The target is an NlpC/P60 domain-containing protein from Pseudonocardiaceae.

Target sequence: MTTARTAGRLIGRAEIVERACTWLRDSVPYGQAKFHANEHGIYRADCSGFVSMAWGLPGKPEDRHGGLDTPGLAGVSTPIRREELRAGDIVIRTDGTNLTRHVVIFAAWAEEQGRYWSYEQAGGYRTRLRVIEYPYDSAAELYVPRRYASVLDQHP

Starting minibinder sequence: QKKLSEESLVLEFLEEFFIYFQMYFSAKNEGAEDHELFSFVKRRLKRLFSQFKKFLKKNGSKNFEVISKFSFDSVAKYFGFDDIDELFAEIER

Modelled complex:
């Protein structure tokens, strides 16, 4: 039974966004075998390492992998509905390999219907804030919205 | 029937304000010229501020106003401004 009741320390949505923005500030290049170090710790420089950092999950040295992988993030989060998405939640694809799995941090719905601003650490890019067509640009039906189990604000 | 303190209600508004301020200043500090993003954020902040002012008039107490001012000024200082009025002046520019 995979219920993600309390996976780590409580964290507020403003702190999640603040943490995500430090990698935007640092212009962190993507790398599955690389780590980025800043005032929030040392985390793997890929999509799930970025989310692990933003959610305040253990980085190095406590987690020698520098954060959870995409299936691990699913294990510390709960499914939500599209209309429940708030800043700090994620849109995530867990199937396949490290070449197909992906995750982004939801920031806000954009002006255009069905599009949202996201914080993203993706292959071929540095950390970015961009608009994505919900749920994602490609393989859309494989992406689902989820919420960190230990977000301080439990009700919308 | 209300179970939330005035402080809790202020914190809910502050969280939303902080998120939009962070979107704005993160992009601006990188020298981004994403007019769509800046226009989006300014419009959302104006709407949110209007909702907050309306909420204050309808439900606010003296203590609530003091707590709100202190809390918003703290957010403004995080972004490098002396108080919330200076921060909003920058956004309105």

Each effect described here rests on an assessment of a predicted interface, so structures and outcomes alike were computed rather than measured.

The first candidate, E15Y, was predicted to bind more loosely than the starting design, which remained the baseline. In the binder's first helix, E15 had lain against target R13, hydrogen-bonded to its backbone and formed a salt bridge with target R86. With tyrosine there, the binder could not be placed reliably. I suspect the lost charge mattered, since a neutral ring cannot replace a carboxylate beside two arginines.

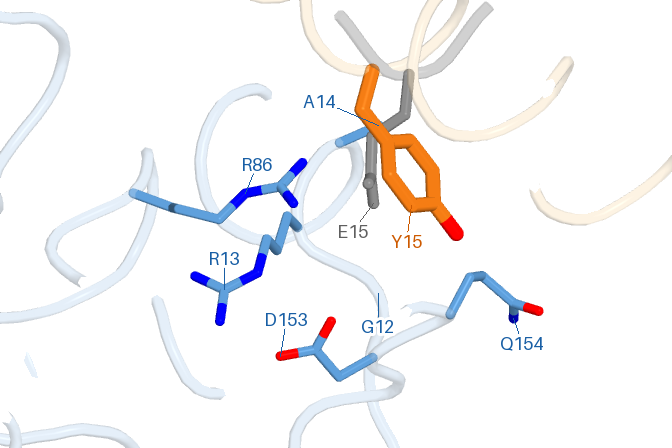
E15Y is shown near target R13, A14 and R86, with the old side chain gray, the new one orange and target residues blue. Here and below, any dashes link polar atoms that lie close in one sampled model; the text goes by what most predictions agree on, which may be fewer bonds.

F40L seemed to hurt predicted binding badly. F40, in the binder's second helix, had covered target A108, W109, A110, E111 and W117. The candidate had no dependable binding mode, perhaps because leucine, though hydrophobic, lacks the broad, flat face that spanned this patch.

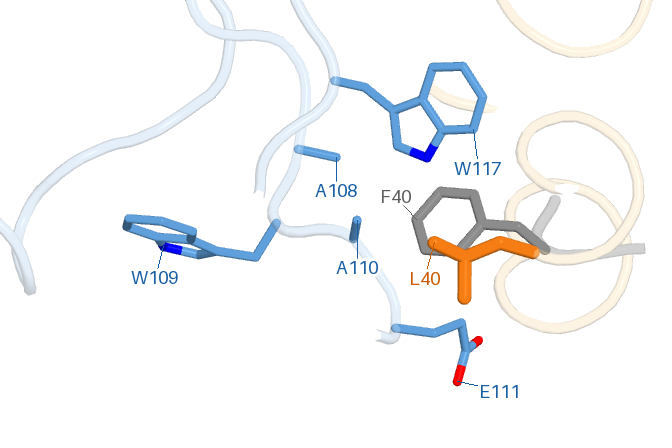
F40L is laid onto the earlier design's pose, beside target A108 through E111 and W117.

Against the baseline, D34E/F40M likely lost on binding by a wide margin, and its modelled position was uncertain. Binder D34 sat in a loop and only grazed target W117, whereas the ring of binder F40 was well engaged. Trading that ring for a flexible methionine was the likelier cause, though the two substitutions were not separated.

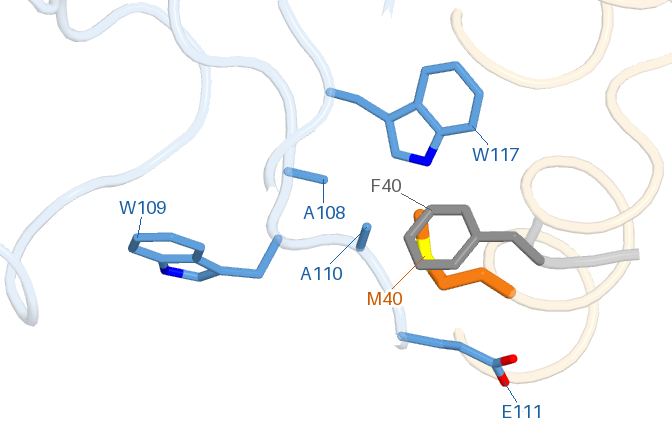
The F40M substitution is shown with target A108, W109, A110, E111 and W117.

With E30M, the binder was predicted to hold the target more tightly, and this candidate became the baseline. Both side chains rested on target L24 from the first helix, and elsewhere binder Y20 gained a contact with target A108. Methionine probably made a better neighbor for leucine because it offers a nonpolar surface without the cost of stripping water from a charge.

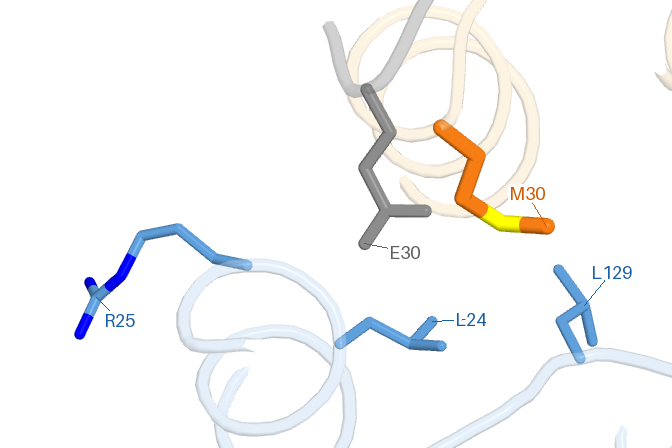
E30M is shown alongside target L24, R25 and L129.

N29K appeared to do considerable harm to modelled binding. Binder N29, next to the new methionine, had made no consistent contact with the target, and the lysine candidate gave no trustworthy arrangement to inspect. The contacts did not explain this loss.

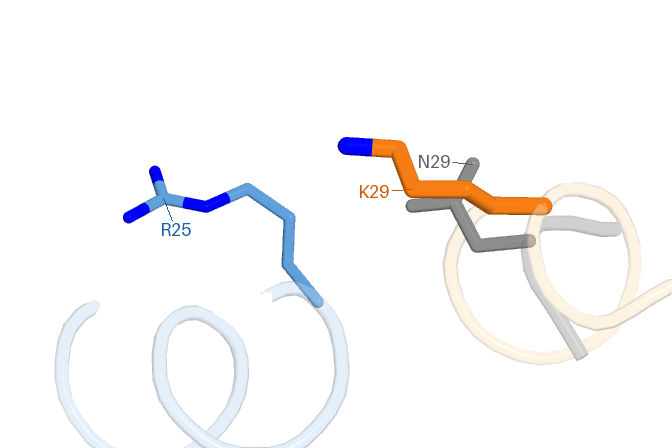
N29K is overlaid on the earlier design's pose near target R25.

E15D/M23K was expected to fall far short of the baseline on binding, and the complex was poorly defined. Aspartate kept the charge of binder E15 but shortened its reach toward target R13 and R86. Lysine put a charge where binder M23, also in the first helix, had nestled against the hydrophobic target residues W117 and L129. Either change could have been responsible.

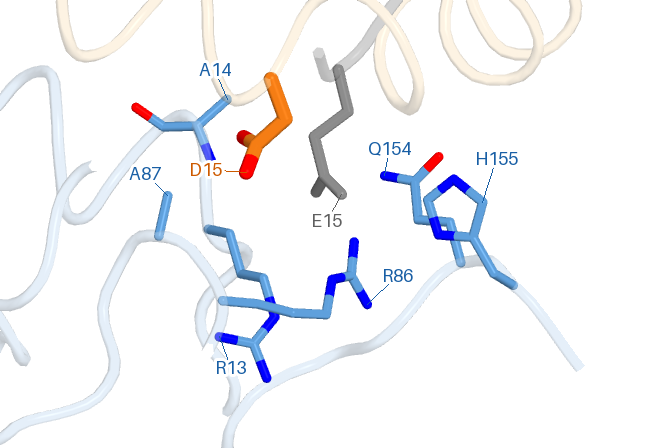
E15D is laid onto the earlier design's pose, with target R13, R86 and their neighbors.

The F40Q candidate was predicted to bind more loosely. In place of the ring's broad packing, glutamine lay against target E111 and hydrogen-bonded to its backbone, as well as to target E112 and W117. Binder I19 picked up target R13, but binder Q22 and M23 lost target C21 and L129, respectively, and binder R44 lost its hydrogen bond to the backbone of target W109. In this setting, the new polar contacts apparently did not repay what was given up.

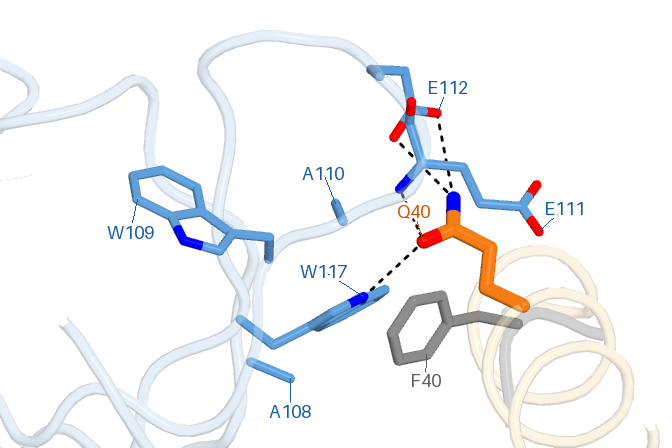
F40Q is shown against target A108 through E112 and W117.

Q22L seemed to help predicted binding and joined E30M in the baseline. In the first helix, glutamine had touched target V17, E18 and C21, and leucine kept the first two. Binder I19 gained target R13 and A14, while binder Y20 let go of target A108 and binder M23 of target L129. Leucine favors helices and may have better suited the nonpolar surface around target V17.

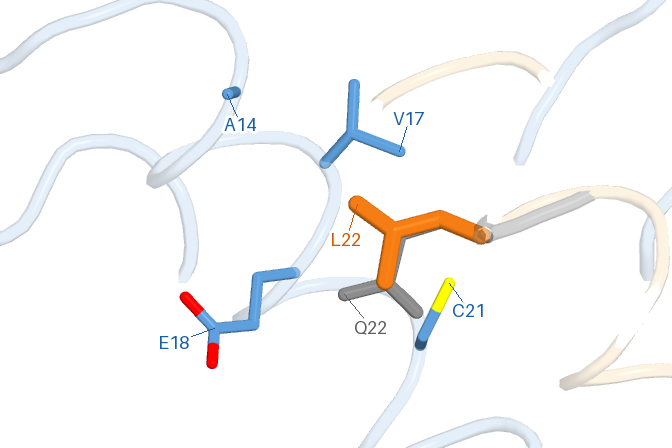
Q22L is shown facing target A14, V17, E18 and C21.

Against this new baseline, E12K/Y78I likely lost heavily on computed binding. In the first helix, binder E12 had contacted target Q154 and H155 and hydrogen-bonded to the histidine, while lysine kept only the packing with H155. In the fourth helix, binder Y78 had both leaned on and hydrogen-bonded to target E18, whereas isoleucine made no lasting contact. Each substitution removed a hydrogen bond, so I could not assign the loss to one.

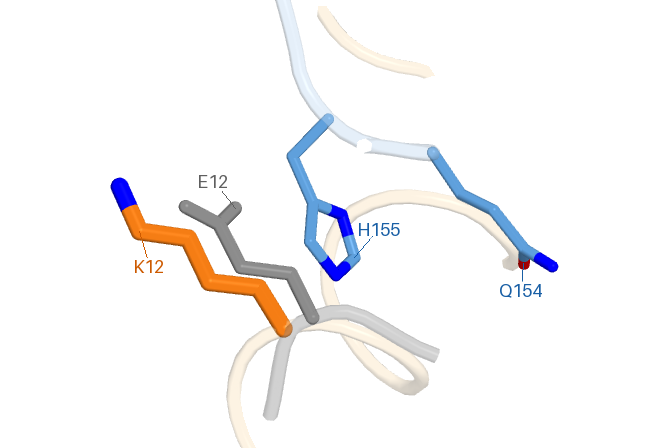
The E12K substitution is shown beside target Q154 and H155.

L9V/L37R was predicted to bind far more loosely, with no reliable placement on the target. Binder L9, early in the first helix, had only brushed target H155, but binder L37 in the second helix had sat on target W117 and L129. Bringing a long, charged arginine to that hydrophobic patch looked the more damaging change, although the pair could not prove it.

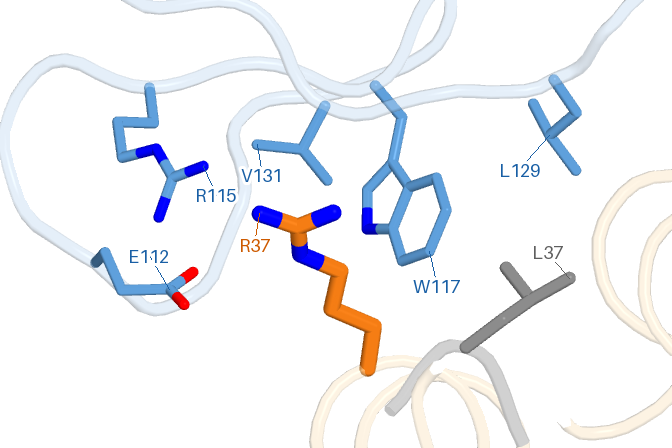
L37R is shown among target E112, R115, W117, L129 and V131.

Y78N on its own appeared to weaken modelled binding severely. Asparagine kept neither the tyrosine's packing nor its hydrogen bond with target E18, and a regained contact between binder Y20 and target A108 did not compensate. Since both isoleucine and asparagine had lost touch with the target, the position probably needed tyrosine's reach, which neither a short nonpolar nor a short polar side chain supplied.

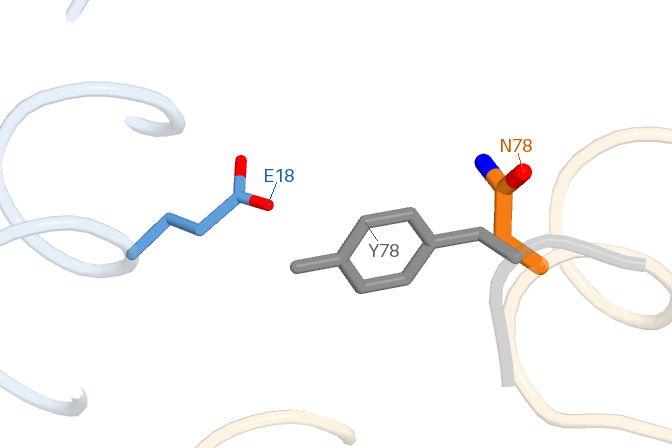
Y78N is shown with target E18.

F40L, now tried against the Q22L/E30M baseline, was again expected to lose badly on binding. Without the ring over target A108 through E111 and W117, the binder's position was once more uncertain. The improvements in the first helix had evidently not made leucine an adequate replacement.

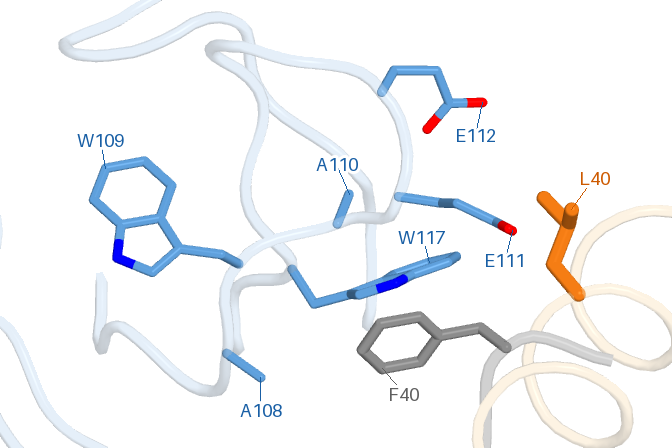
F40L is shown next to target A108 through E112 and W117.

With L37A, the binder was predicted to attach much more loosely, and no convincing complex emerged. Alanine removed most of the side chain that had met target W117 and L129. It introduced no charge, so lost hydrophobic packing seemed explanation enough, and it would fit the earlier arginine candidate too.

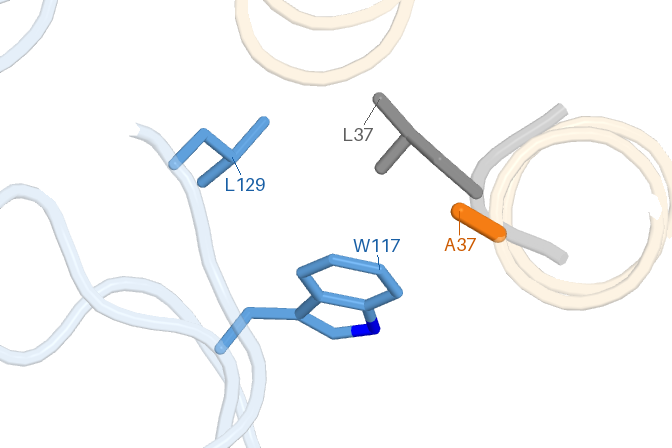
L37A is shown opposite target W117 and L129.

N29K/F40Q seemed to improve predicted binding, and both substitutions were carried into the baseline. Where the asparagine had had no regular partner, binder K29 lay along target L24 and R25, presumably using the hydrocarbon part of its side chain. Binder Q40 gave up the ring's contacts with target A108 through A110 but packed against target E111 and W117, with hydrogen bonds to the E111 backbone, E112 and W117. Binder F18, Y20 and L22 gained target E18, A108 and C21, respectively, while binder I19 lost target R13 and A14 and binder M23 lost target A107.

Each substitution had been unfavorable alone, and the scattered contact changes suggested that together they let the binder settle a little differently. However, both single candidates predated Q22L, so I could not tell whether the two depended on each other, on the leucine, or on both.

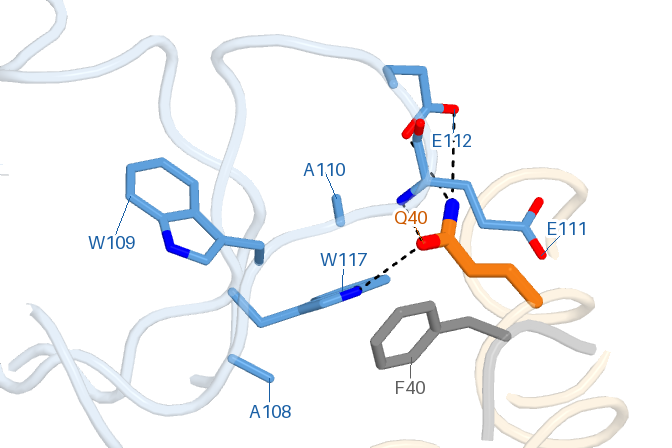
The F40Q substitution of N29K/F40Q is shown with target A108 through E112 and W117.

Against the updated baseline, S8I likely tied on computed binding and was not kept. Near the start of the first helix, serine and isoleucine alike only skimmed target Q154 and H155, so the added hydrophobic bulk probably had little to act on. Binder Y78 lost a hydrogen bond it had by then formed with target E39, at no evident net cost.

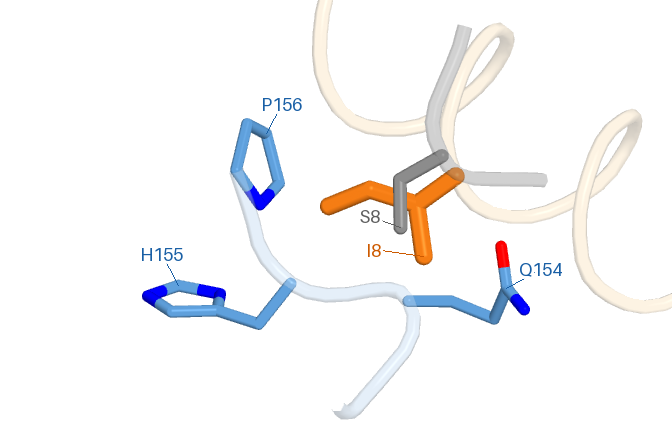
S8I is shown near target Q154, H155 and P156.

The F18L candidate was predicted to bind less tightly. From the first helix, binder F18 had spanned target A14 and E18, but leucine reached only A14. Binder F38 also lost target W117 and L129, and binder F70 lost target A14, although binder I19 regained target R13 and A14 and binder M23 regained target A107. The larger ring may have helped maintain the seating of the whole binder.

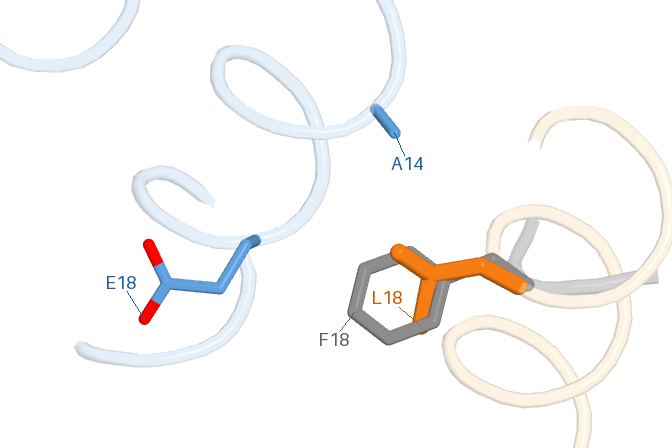
F18L is shown beside target A14 and E18.

E15R/S26A appeared very harmful to predicted binding and left the binder without a well-defined position. Arginine reversed the charge of binder E15, which had lain against target R13 and paired with target R86. Further along the helix, binder S26 had fitted against target L24, Y119 and L129 and hydrogen-bonded to Y119, and alanine removed its hydroxyl. Charge repulsion and a lost hydrogen bond were both plausible causes, and this candidate did not distinguish them.

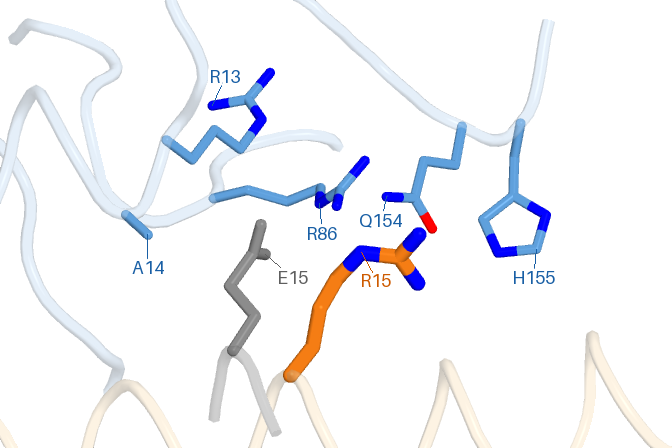
E15R is shown with target R13, A14, R86, Q154 and H155.

Compared with the baseline, K2W/L22F was expected to lose on binding. Binder position 2 lay in a loop and made no sustained target contact with either side chain. Binder F22 kept the leucine's contacts with target E18 and C21 and its backbone hydrogen bond to target Y119, but lost target V17. Binder I19 and M23 recovered the same contacts as with F18L, while binder F18 came away from target A14 and E18 and binder F70 from target A14. The ring may have been too bulky at position 22, though an effect of K2W could not be excluded.

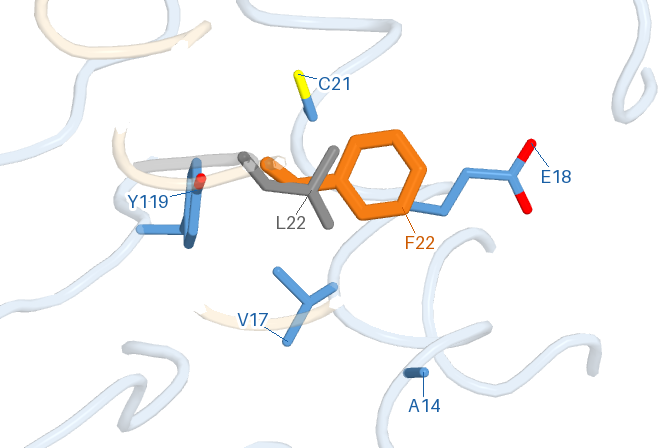
L22F is shown among target A14, V17, E18, C21 and Y119.

The best design overall was Q22L/N29K/E30M/F40Q, which had a confidently modelled interface and was predicted to bind far better than the starting design.

Final sequence: QKKLSEESLVLEFLEEFFIYFLMYFSAKKMGAEDHELFSQVKRRLKRLFSQFKKFLKKNGSKNFEVISKFSFDSVAKYFGFDDIDELFAEIER

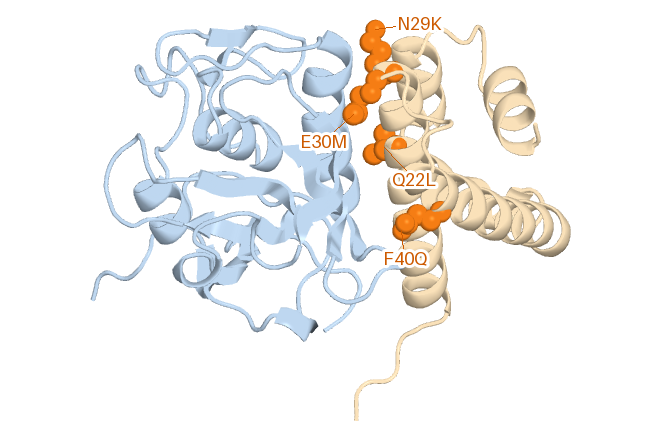
The whole final complex is shown with the target pale blue, the binder pale orange and the side chains that differ from the start as orange spheres.

Taken together, the predictions favored a binder whose first helix laid mostly nonpolar side chains along the target. That meant an aromatic ring at binder position 18 over target A14 and E18, leucine at 22 against target V17 and C21, and methionines at 23 and 30 on the surface formed by target L24, W117 and L129. Around these, the preferred design kept specific polar partners: binder E15 for target R86, binder E12 for target H155 and binder S26 for target Y119, though the last two were only ever changed in double substitutions.

Beyond that helix, the predictions favored a long tyrosine at binder position 78, which ended up against target T22, R25 and E39. They also favored leucine at 37 while F40 was present, although it was not among the final design's main contacts. Binder position 40 needed either phenylalanine's broad packing or a hydrogen-bonding glutamine, the latter coming out ahead only alongside binder K29 and L22. The changes to avoid were replacing binder E15, shrinking the side chains at 18, 37 or 78, putting leucine at 40 and, less certainly, placing methionine at 40, a bulky ring at 22, or a positive charge against target W117 and L129.